The target is the biotin/lipoyl-binding protein of a Schekmanbacteria bacterium.

Target sequence: MGYIAFHKDKEYKIDVKEVEGNKYLVELNGKKLEVDLVHSEHSLYSLIINGKSYEVNLTGRNGECSIHINGIHYSINVINEKKKAKIRRSSLEQAEGKQEIKSSMPGKVIKVLVKEGDEVNEGQGLLILEAMKMENEITSPKKGKVISIEVKEGETIEGDVKLLTIE

Starting nanobody, numbered sequentially along the chain: DVQLVESGGGVVQPGGSLRLSCVASGYIFGAHELGWYRQAPGKEREKVAHIILYYMIGYADSAKGRFTISRDESKNTVYLQMNSLRPEDTAAYYCRADFRELGIDYWGQGTLVTVSS

The two are predicted to dock like this:
Amino acid sequence: MGYIAFHKDKEYKIDVKEVEGNKYLVELNGKKLEVDLVHSEHSLYSLIINGKSYEVNLTGRNGECSIHINGIHYSINVINEKKKAKIRRSSLEQAEGKQEIKSSMPGKVIKVLVKEGDEVNEGQGLLILEAMKMENEITSPKKGKVISIEVKEGETIEGDVKLLTIE
Amino acid sequence: DVQLVESGGGVVQPGGSLRLSCVASGYIFGAHELGWYRQAPGKEREKVAHIILYYMIGYADSAKGRFTISRDESKNTVYLQMNSLRPEDTAAYYCRADFRELGIDYWGQGTLVTVSS
């Protein structure tokens, strides 16, 4: 049956036919692929496409997929072709080993809780931003090192401005 | 389609605590905003807490210091821990997952919280 997948605002048309057990005939934007798919355990899948083997860590439900292959993360949204709604994944960029932390709204930097070179844990507070009459704590999305800090206490910033980088 | 189902509401005395849960039928942690909103009878819906871009956590002044938003990706769930509840916290509480880049905004049906003696 037909599906539409979205990755970084690009659209991919997909048709899938189960041929035999774990084997599928897939048409991706008009190109035919033979796919062998085995679910190992939990979120792990084994794919064989054109004789090459891939180990895939897939999480998510109802077409909103977080996928890891060879240490690279992909965010993909998949819908049934018959649905009319256009769905696009958030455009957040999550470079492997590097994470830029941005504000989604204009605000004022109240306090910076870390300095360049600091090691931080996932969920650790990095800075306090007053935005939309709310005090927002910006936390680290992962364990890493503070590579750069682009803002200073007291500074007023525009929306979608880089605040700091974690690697 | 993603569905959000809130639970954990109920009747509680002033000073009490409740933990709200929002279980999603699909993966929501790529959303631009995950949030809790509330609407008291005769009032406009207001934001209570949010997580923006996985790492930007904010609270309304009325909730700051008393409420904590959190998530558990393994259970596909967003939580609101509400402590030191007051009668003015009485409202229907709604979970939101806003996929800004997709133009898609999911809301739950709500769970009722009543704070009274």

All structures here are computed rather than measured, as is every judgment that an edit strengthens, weakens or preserves binding.

The predicted effect of p.Ile104Val on binding, judged against the starting design, is neutral. In the binder's CDR3, Ile104 has no stable contact, while the smaller valine rests against target Asn62, apparently to little benefit. The starting design remains the incumbent, the best design so far.

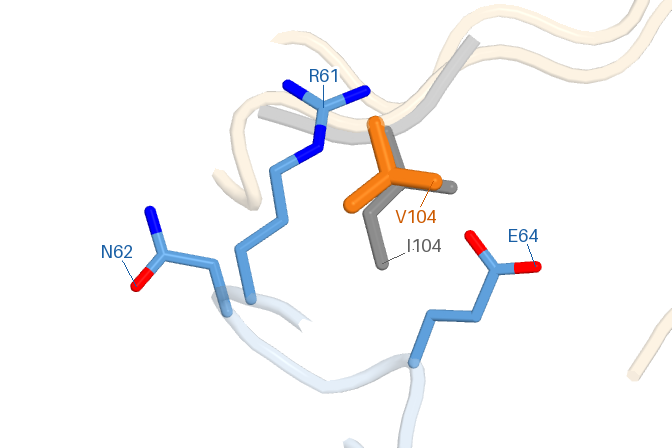
p.Ile104Val near target Arg61, Asn62 and Glu64, with the old side chain gray, the new one orange and target residues blue. Dashes in these pictures mark polar contacts in a single prediction; the description keeps to bonds found in a majority of the models.

Variant p.Gly26Tyr/p.Ile57Ser/p.Tyr59Met gives a predicted affinity loss. Beforehand, Gly26 in CDR1 has no lasting contact, while in CDR2 Ile57 pairs backbone to backbone with target Glu137 and Tyr59 grazes target Met134 and Glu135. The variant cannot be placed reliably, and no single edit can be blamed.

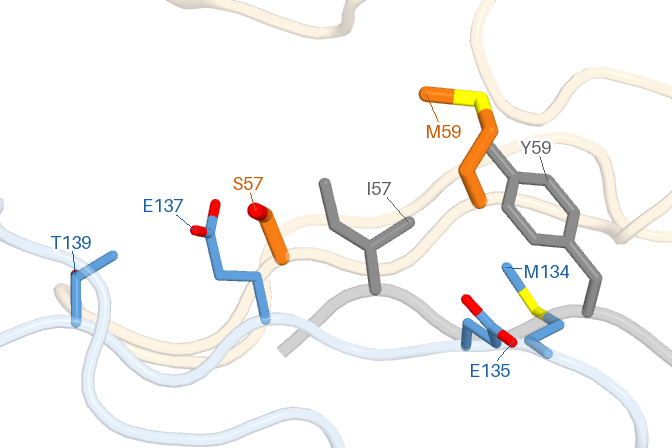
p.Ile57Ser/p.Tyr59Met beside target Met134, Glu135, Glu137 and Thr139.

Modeling suggests that, upon p.Tyr55Asp, the binder loses affinity. Tyr55 in CDR2 packs against target Ile101 and Ile138, hydrogen-bonds to the backbone of target Lys102, and pairs its own backbone with target Thr139. Aspartate yields no dependable pose, plausibly because a short, charged group cannot cover that nonpolar surface.

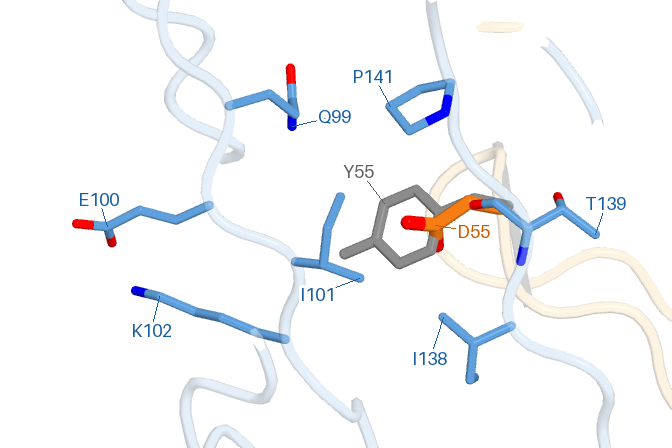
p.Tyr55Asp laid onto the earlier pose, near target Ile101, Lys102, Ile138 and Thr139.

For p.Phe29Ile/p.Gly30Arg, the predicted effect is an improvement, making this the incumbent. Neither CDR1 position has a steady contact beforehand. Ile29 still has none, and Arg30 approaches the like charge of target Arg88, so local contacts do not explain the gain. It may come from the shifted pose, which brings binder Tyr27 onto target Phe6.

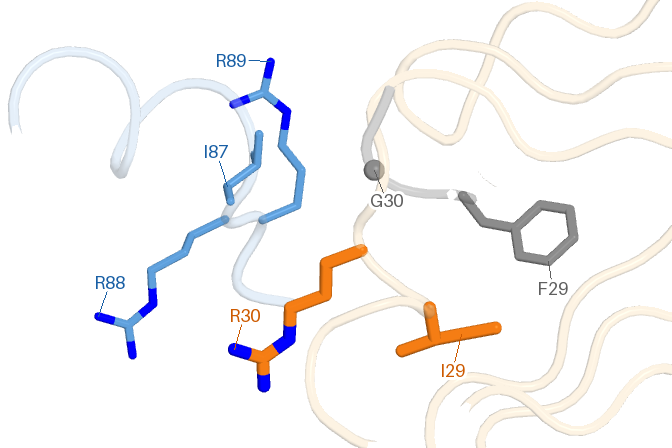
p.Phe29Ile/p.Gly30Arg beside target Ile87, Arg88 and Arg89.

Variant p.Glu101Trp brings a predicted affinity loss. Glu101 in CDR3 lies against target Lys86, whereas tryptophan leaves the pose uncertain. An acid probably suits this lysine-rich stretch of the target better than a bulky neutral ring.

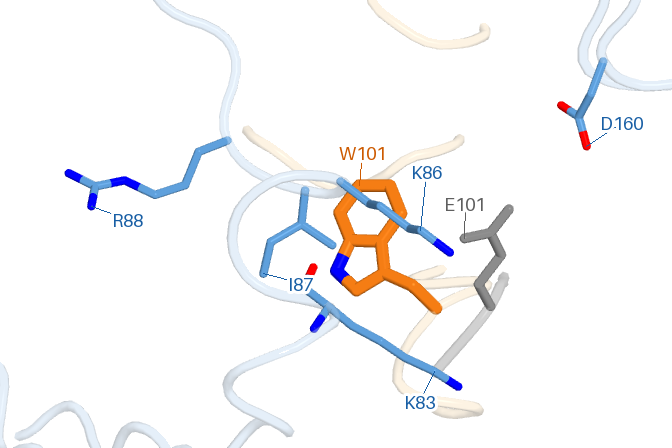
p.Glu101Trp laid onto the earlier pose, near target Lys83, Lys86 and Arg88.

Upon p.Tyr27Glu, the modeled binder loses affinity. Tyr27 in CDR1 nestles against target Phe6, Ile79 and Ile87; glutamate only brushes target Lys13, Glu81 and Arg89. The pose moves, and binder Ile104 leaves target Asn62. The ring seems to supply hydrophobic packing that a carboxylate cannot.

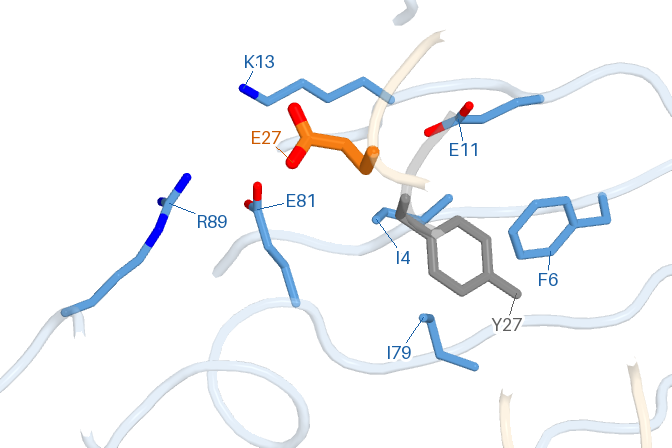
p.Tyr27Glu among target Phe6, Lys13, Ile79, Glu81 and Arg89.

The predicted effect of p.Met56Ile is an improvement, and the edit is carried forward. This CDR2 position keeps target Asn136 and Ile138 while trading target Met105 for Ser103. Binder His32 and Tyr54 gain hydrogen bonds to target Ser104 and Gln99, respectively, and binder Arg100 forms a salt bridge with target Asp160. The stiffer, beta-branched isoleucine may steady the strand-like backbone here.

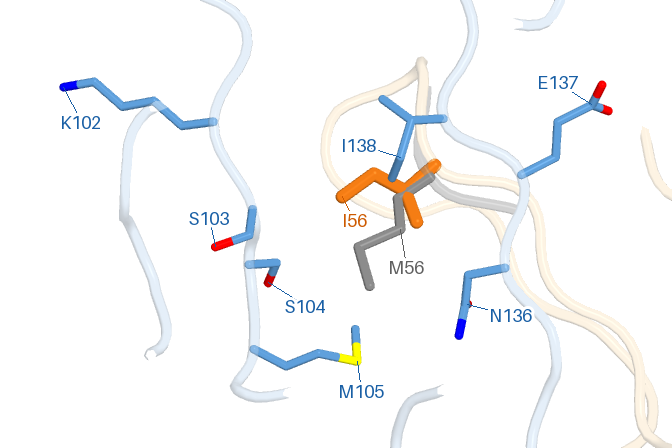
p.Met56Ile among target Ser103, Met105, Asn136 and Ile138.

Variant p.Gly26Leu/p.His32Asn/p.Leu53Glu/p.Ile57Tyr shows a predicted affinity gain and becomes the incumbent. Leu26 replaces a backbone hydrogen bond to target Asp9 with packing on target Phe6, Asp9 and Lys10. Positions 32 and 53 both leave target Ser104: Asn32 bonds to the backbone of target Lys86, and Glu53 skims target Arg88 and Arg89. Tyr57 keeps the backbone pairing with target Glu137 and adds packing on target Thr139. Binder Arg30 gains a salt bridge to target Glu11, while binder Arg100 loses its own. The credit cannot be divided among the edits.

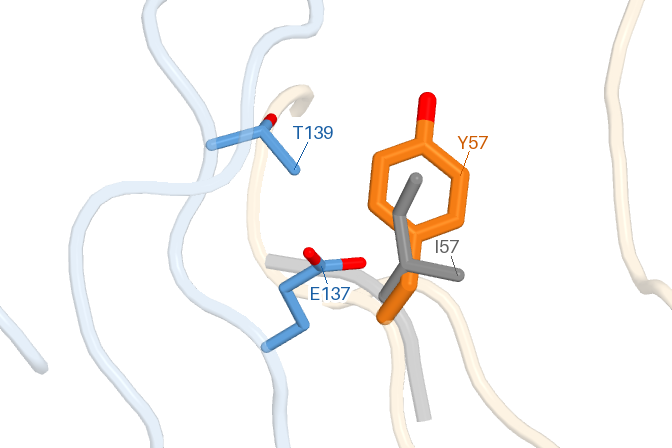
p.Ile57Tyr beside target Glu137 and Thr139.

Modeling suggests that, upon p.Tyr54Trp, the binder retains its affinity, so the incumbent stands. Both rings at this CDR2 position contact target Gln94 and Pro141. Tryptophan gives up the hydrogen bond to target Gln99 but reaches target Arg88, and binder Tyr27 leaves target Ile79. These changes appear to cancel.

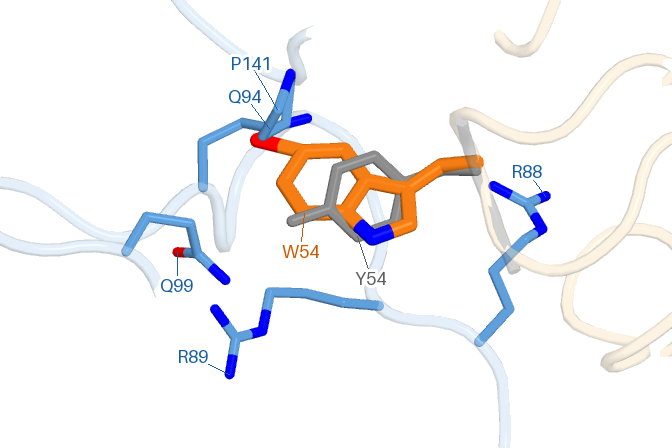
p.Tyr54Trp near target Arg88, Gln94, Gln99 and Pro141.

Judged against the incumbent, p.Tyr55Thr reduces predicted binding. Threonine preserves the backbone bonding to target Thr139 and touches target Pro141, but loses the tyrosine's contacts with target Ile101, Lys102 and Ile138. The pose shifts, and binder Ile29 and Arg30 lose backbone bonds to target Arg88. Backbone pairing alone seems insufficient at position 55.

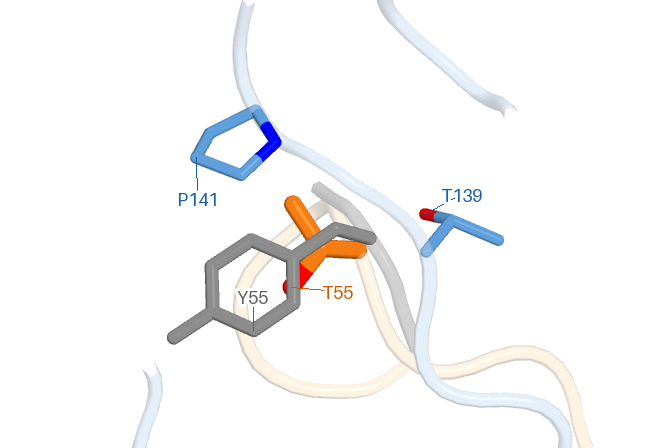
p.Tyr55Thr near target Thr139 and Pro141, with the old binder laid onto the new pose.

Variant p.Tyr27Arg/p.Tyr54Met gives a predicted affinity loss. Tyr27 contacts target Phe6, Asn77 and Ile79, and Tyr54 contacts target Gln94, Gln99 and Pro141; neither flexible replacement finds a stable partner, and the binder repositions. This fits a preference for a ring at position 27, though either edit could be responsible.

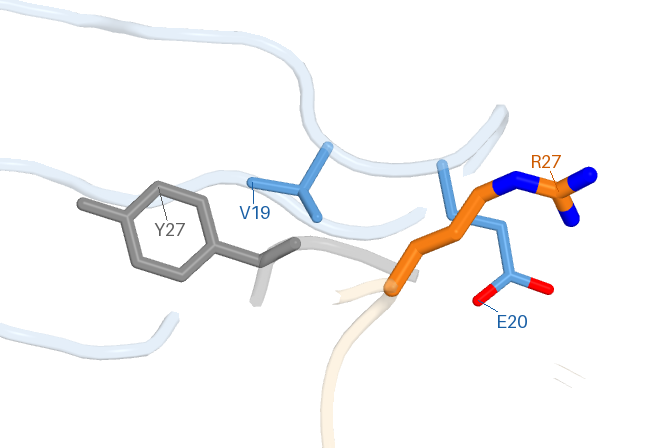
p.Tyr27Arg near target Val19 and Glu20, with the old binder laid onto the new pose.

Upon p.Arg30Gly, the binder is predicted to lose affinity. By now Arg30 forms salt bridges with target Glu11 and Glu93, packs against target Ile87 and Ser90, and bonds to the backbone of target Arg88. Glycine keeps none of this, and binder Leu26 loses its packing as the pose changes. A side chain here probably helps seat CDR1.

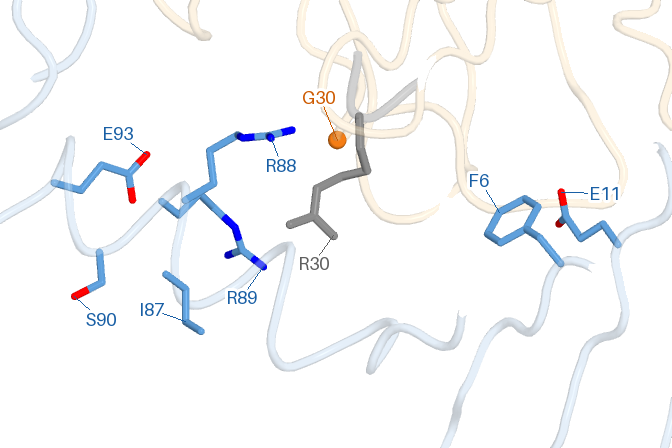
p.Arg30Gly with target Glu11, Ile87, Arg88 and Glu93.

The predicted effect of p.Tyr59Glu/p.Tyr106Asn is a large reduction. Tyr59 pairs its backbone with target Glu135, and Tyr106 in CDR3 packs against and hydrogen-bonds to target Glu64. In the displaced variant, Glu59 merely grazes target Glu96 and Asn106 has no steady partner. Repulsion from target Glu135 is a possible cause, but so is removal of the Tyr106 ring.

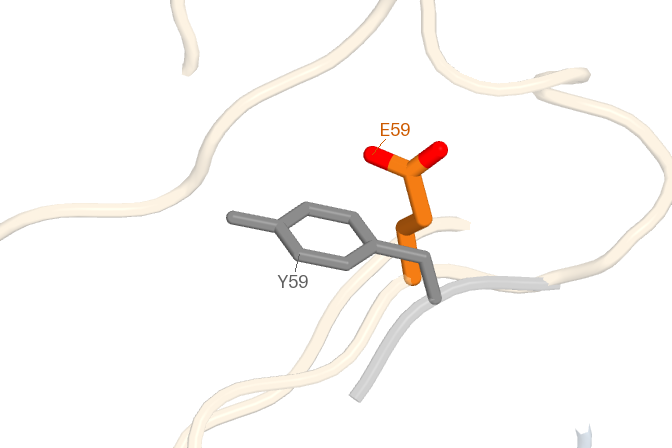
p.Tyr59Glu with the old binder laid onto the new pose and no target residue close enough to draw.

Variant p.Tyr59Arg shows predicted affinity parity and is not kept. Arginine retains the backbone pairing with target Glu135 and adds a salt bridge to it. Such pairs can earn little on a surface, where water already stabilizes both charges.

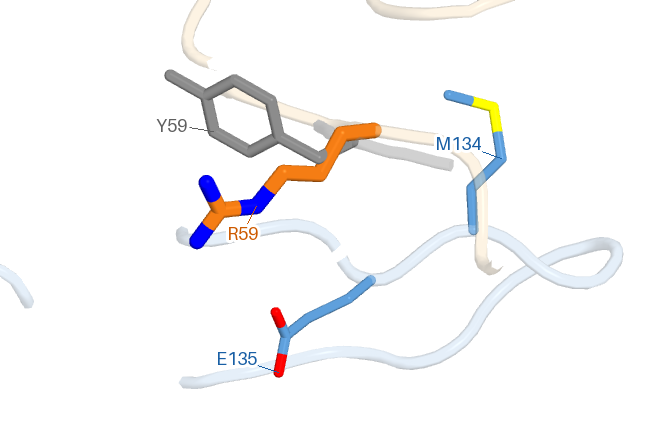
p.Tyr59Arg beside target Met134 and Glu135.

Modeling suggests that, upon p.Leu26Gly/p.Arg30Gly/p.Glu53Leu/p.Ile56Met, the binder loses much of its affinity. The glycines surrender the CDR1 contacts with target Phe6, Glu11 and Arg88, among others. Leu53 skims target Lys102 and Ser104 instead of the arginines, and Met56 lacks isoleucine's contact with target Ser103. Binder Tyr27 moves to target Lys17 and Leu25 in an altered pose. The loss agrees with the separate results at positions 30 and 56.

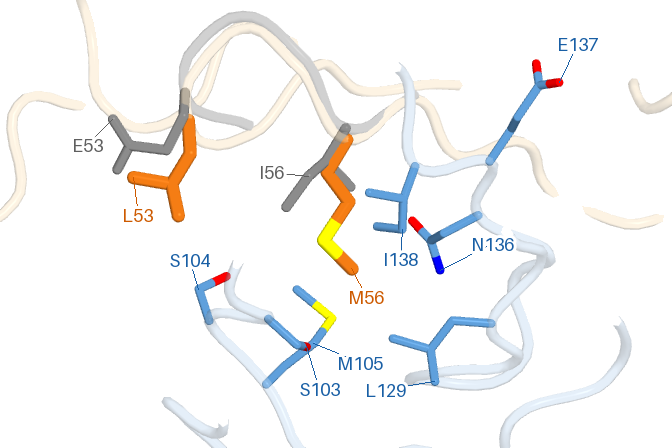
p.Glu53Leu/p.Ile56Met near target Ser103, Ser104, Met105 and Ile138, with the old binder laid onto the new pose.

For p.Tyr55Pro, the predicted effect is a large reduction, with no trustworthy pose. Proline removes the ring that meets target Ile101 and Ile138, and it also lacks an amide hydrogen for backbone pairing with target Thr139. That may be why it fares worse than threonine.

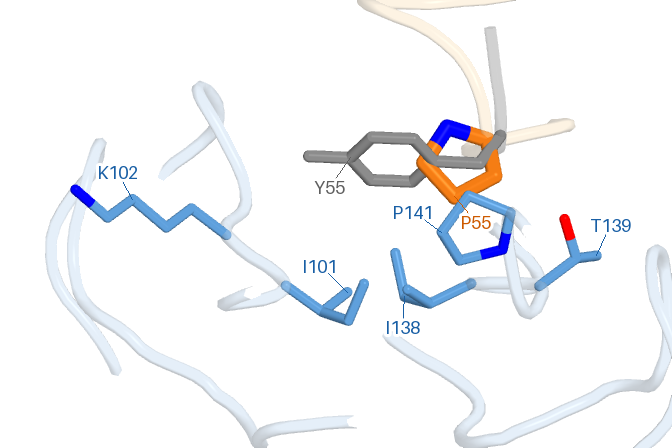
p.Tyr55Pro laid onto the earlier pose, near target Ile101, Ile138 and Thr139.

Variant p.Arg30Leu/p.Tyr54Trp/p.Ile104His gives a predicted affinity gain and becomes the incumbent. Leu30 exchanges arginine's network for packing on helical target residues Lys84 and Ala85. Trp54 moves from tyrosine's partners to target Leu92, and His104 meets target Phe6 where isoleucine had no stable contact. In the new pose, binder Tyr27 leaves target Phe6 for Glu81 and Lys82. Since p.Tyr54Trp alone is neutral, the gain probably needs at least one of the other edits.

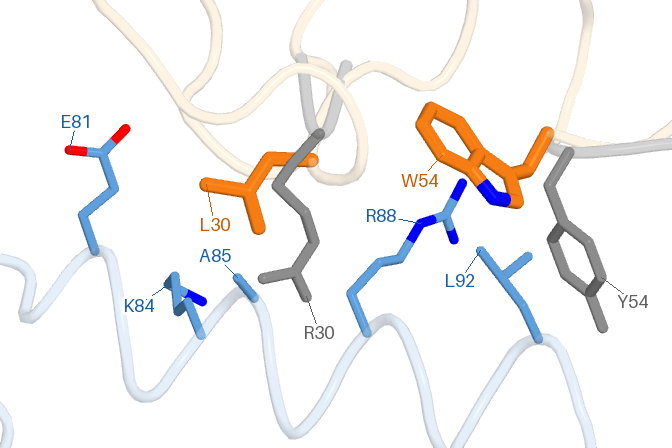
p.Arg30Leu/p.Tyr54Trp near target Lys84, Ala85 and Leu92, with the old binder laid onto the new pose.

Upon p.Glu101Leu, the modeled binder loses affinity heavily. Glu101 now forms a salt bridge with target Lys84, whereas leucine finds no lasting partner. The pose shifts and binder Tyr27 loses its hold on the helix, despite added CDR2 contacts. As with tryptophan, the missing negative charge is a likely cause.

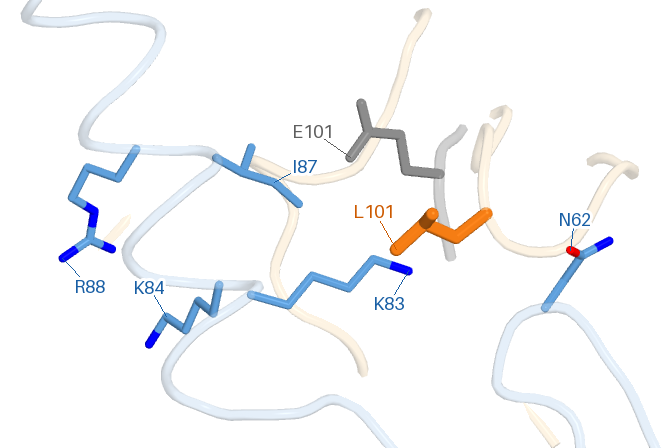
p.Glu101Leu near target Lys83, Lys84 and Arg88.

The best design overall is the one produced by p.Arg30Leu/p.Tyr54Trp/p.Ile104His, with a confidently modeled interface and predicted binding far better than at the start.

Its sequence: DVQLVESGGGVVQPGGSLRLSCVASLYIILANELGWYRQAPGKEREKVAHIIEWYIYGYADSAKGRFTISRDESKNTVYLQMNSLRPEDTAAYYCRADFRELGHDYWGQGTLVTVSS

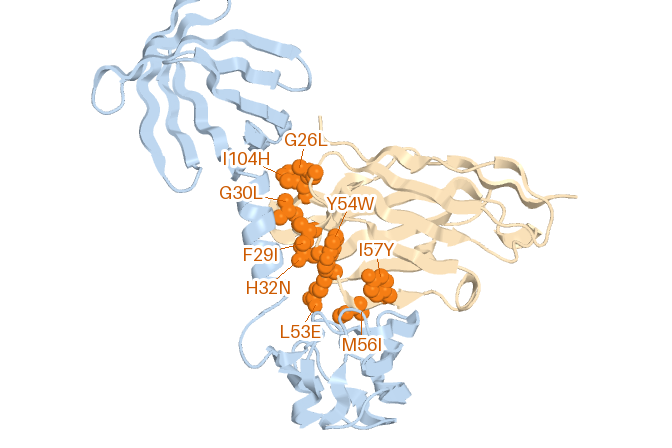
The final complex, target pale blue and binder pale orange, with side chains that differ from the start as orange spheres.

The predictions favor a binder whose CDR2 pairs with the target strand at Glu135, Glu137 and Thr139, through the backbones of binder positions 59, 57 and 55. They favor tyrosine at 55 over aspartate, threonine or proline, and isoleucine over methionine at 56, against target Ser103, Met105 and Ile138. Position 59 accepts tyrosine or arginine, and 54 either tyrosine or tryptophan.

On the target helix from Glu81 to Leu92, the predictions favor packing by binder Tyr27, Ile29, Leu30 and Trp54, with an acid at binder position 101 facing target Lys84. Binder Leu26 and His104 cover target Ile4 and Phe6, respectively, although their individual worth is untested. They argue against glutamate at binder position 27, glycine at 30 and hydrophobic replacements at 101, and more tentatively against arginine at 27 and glutamate at 59.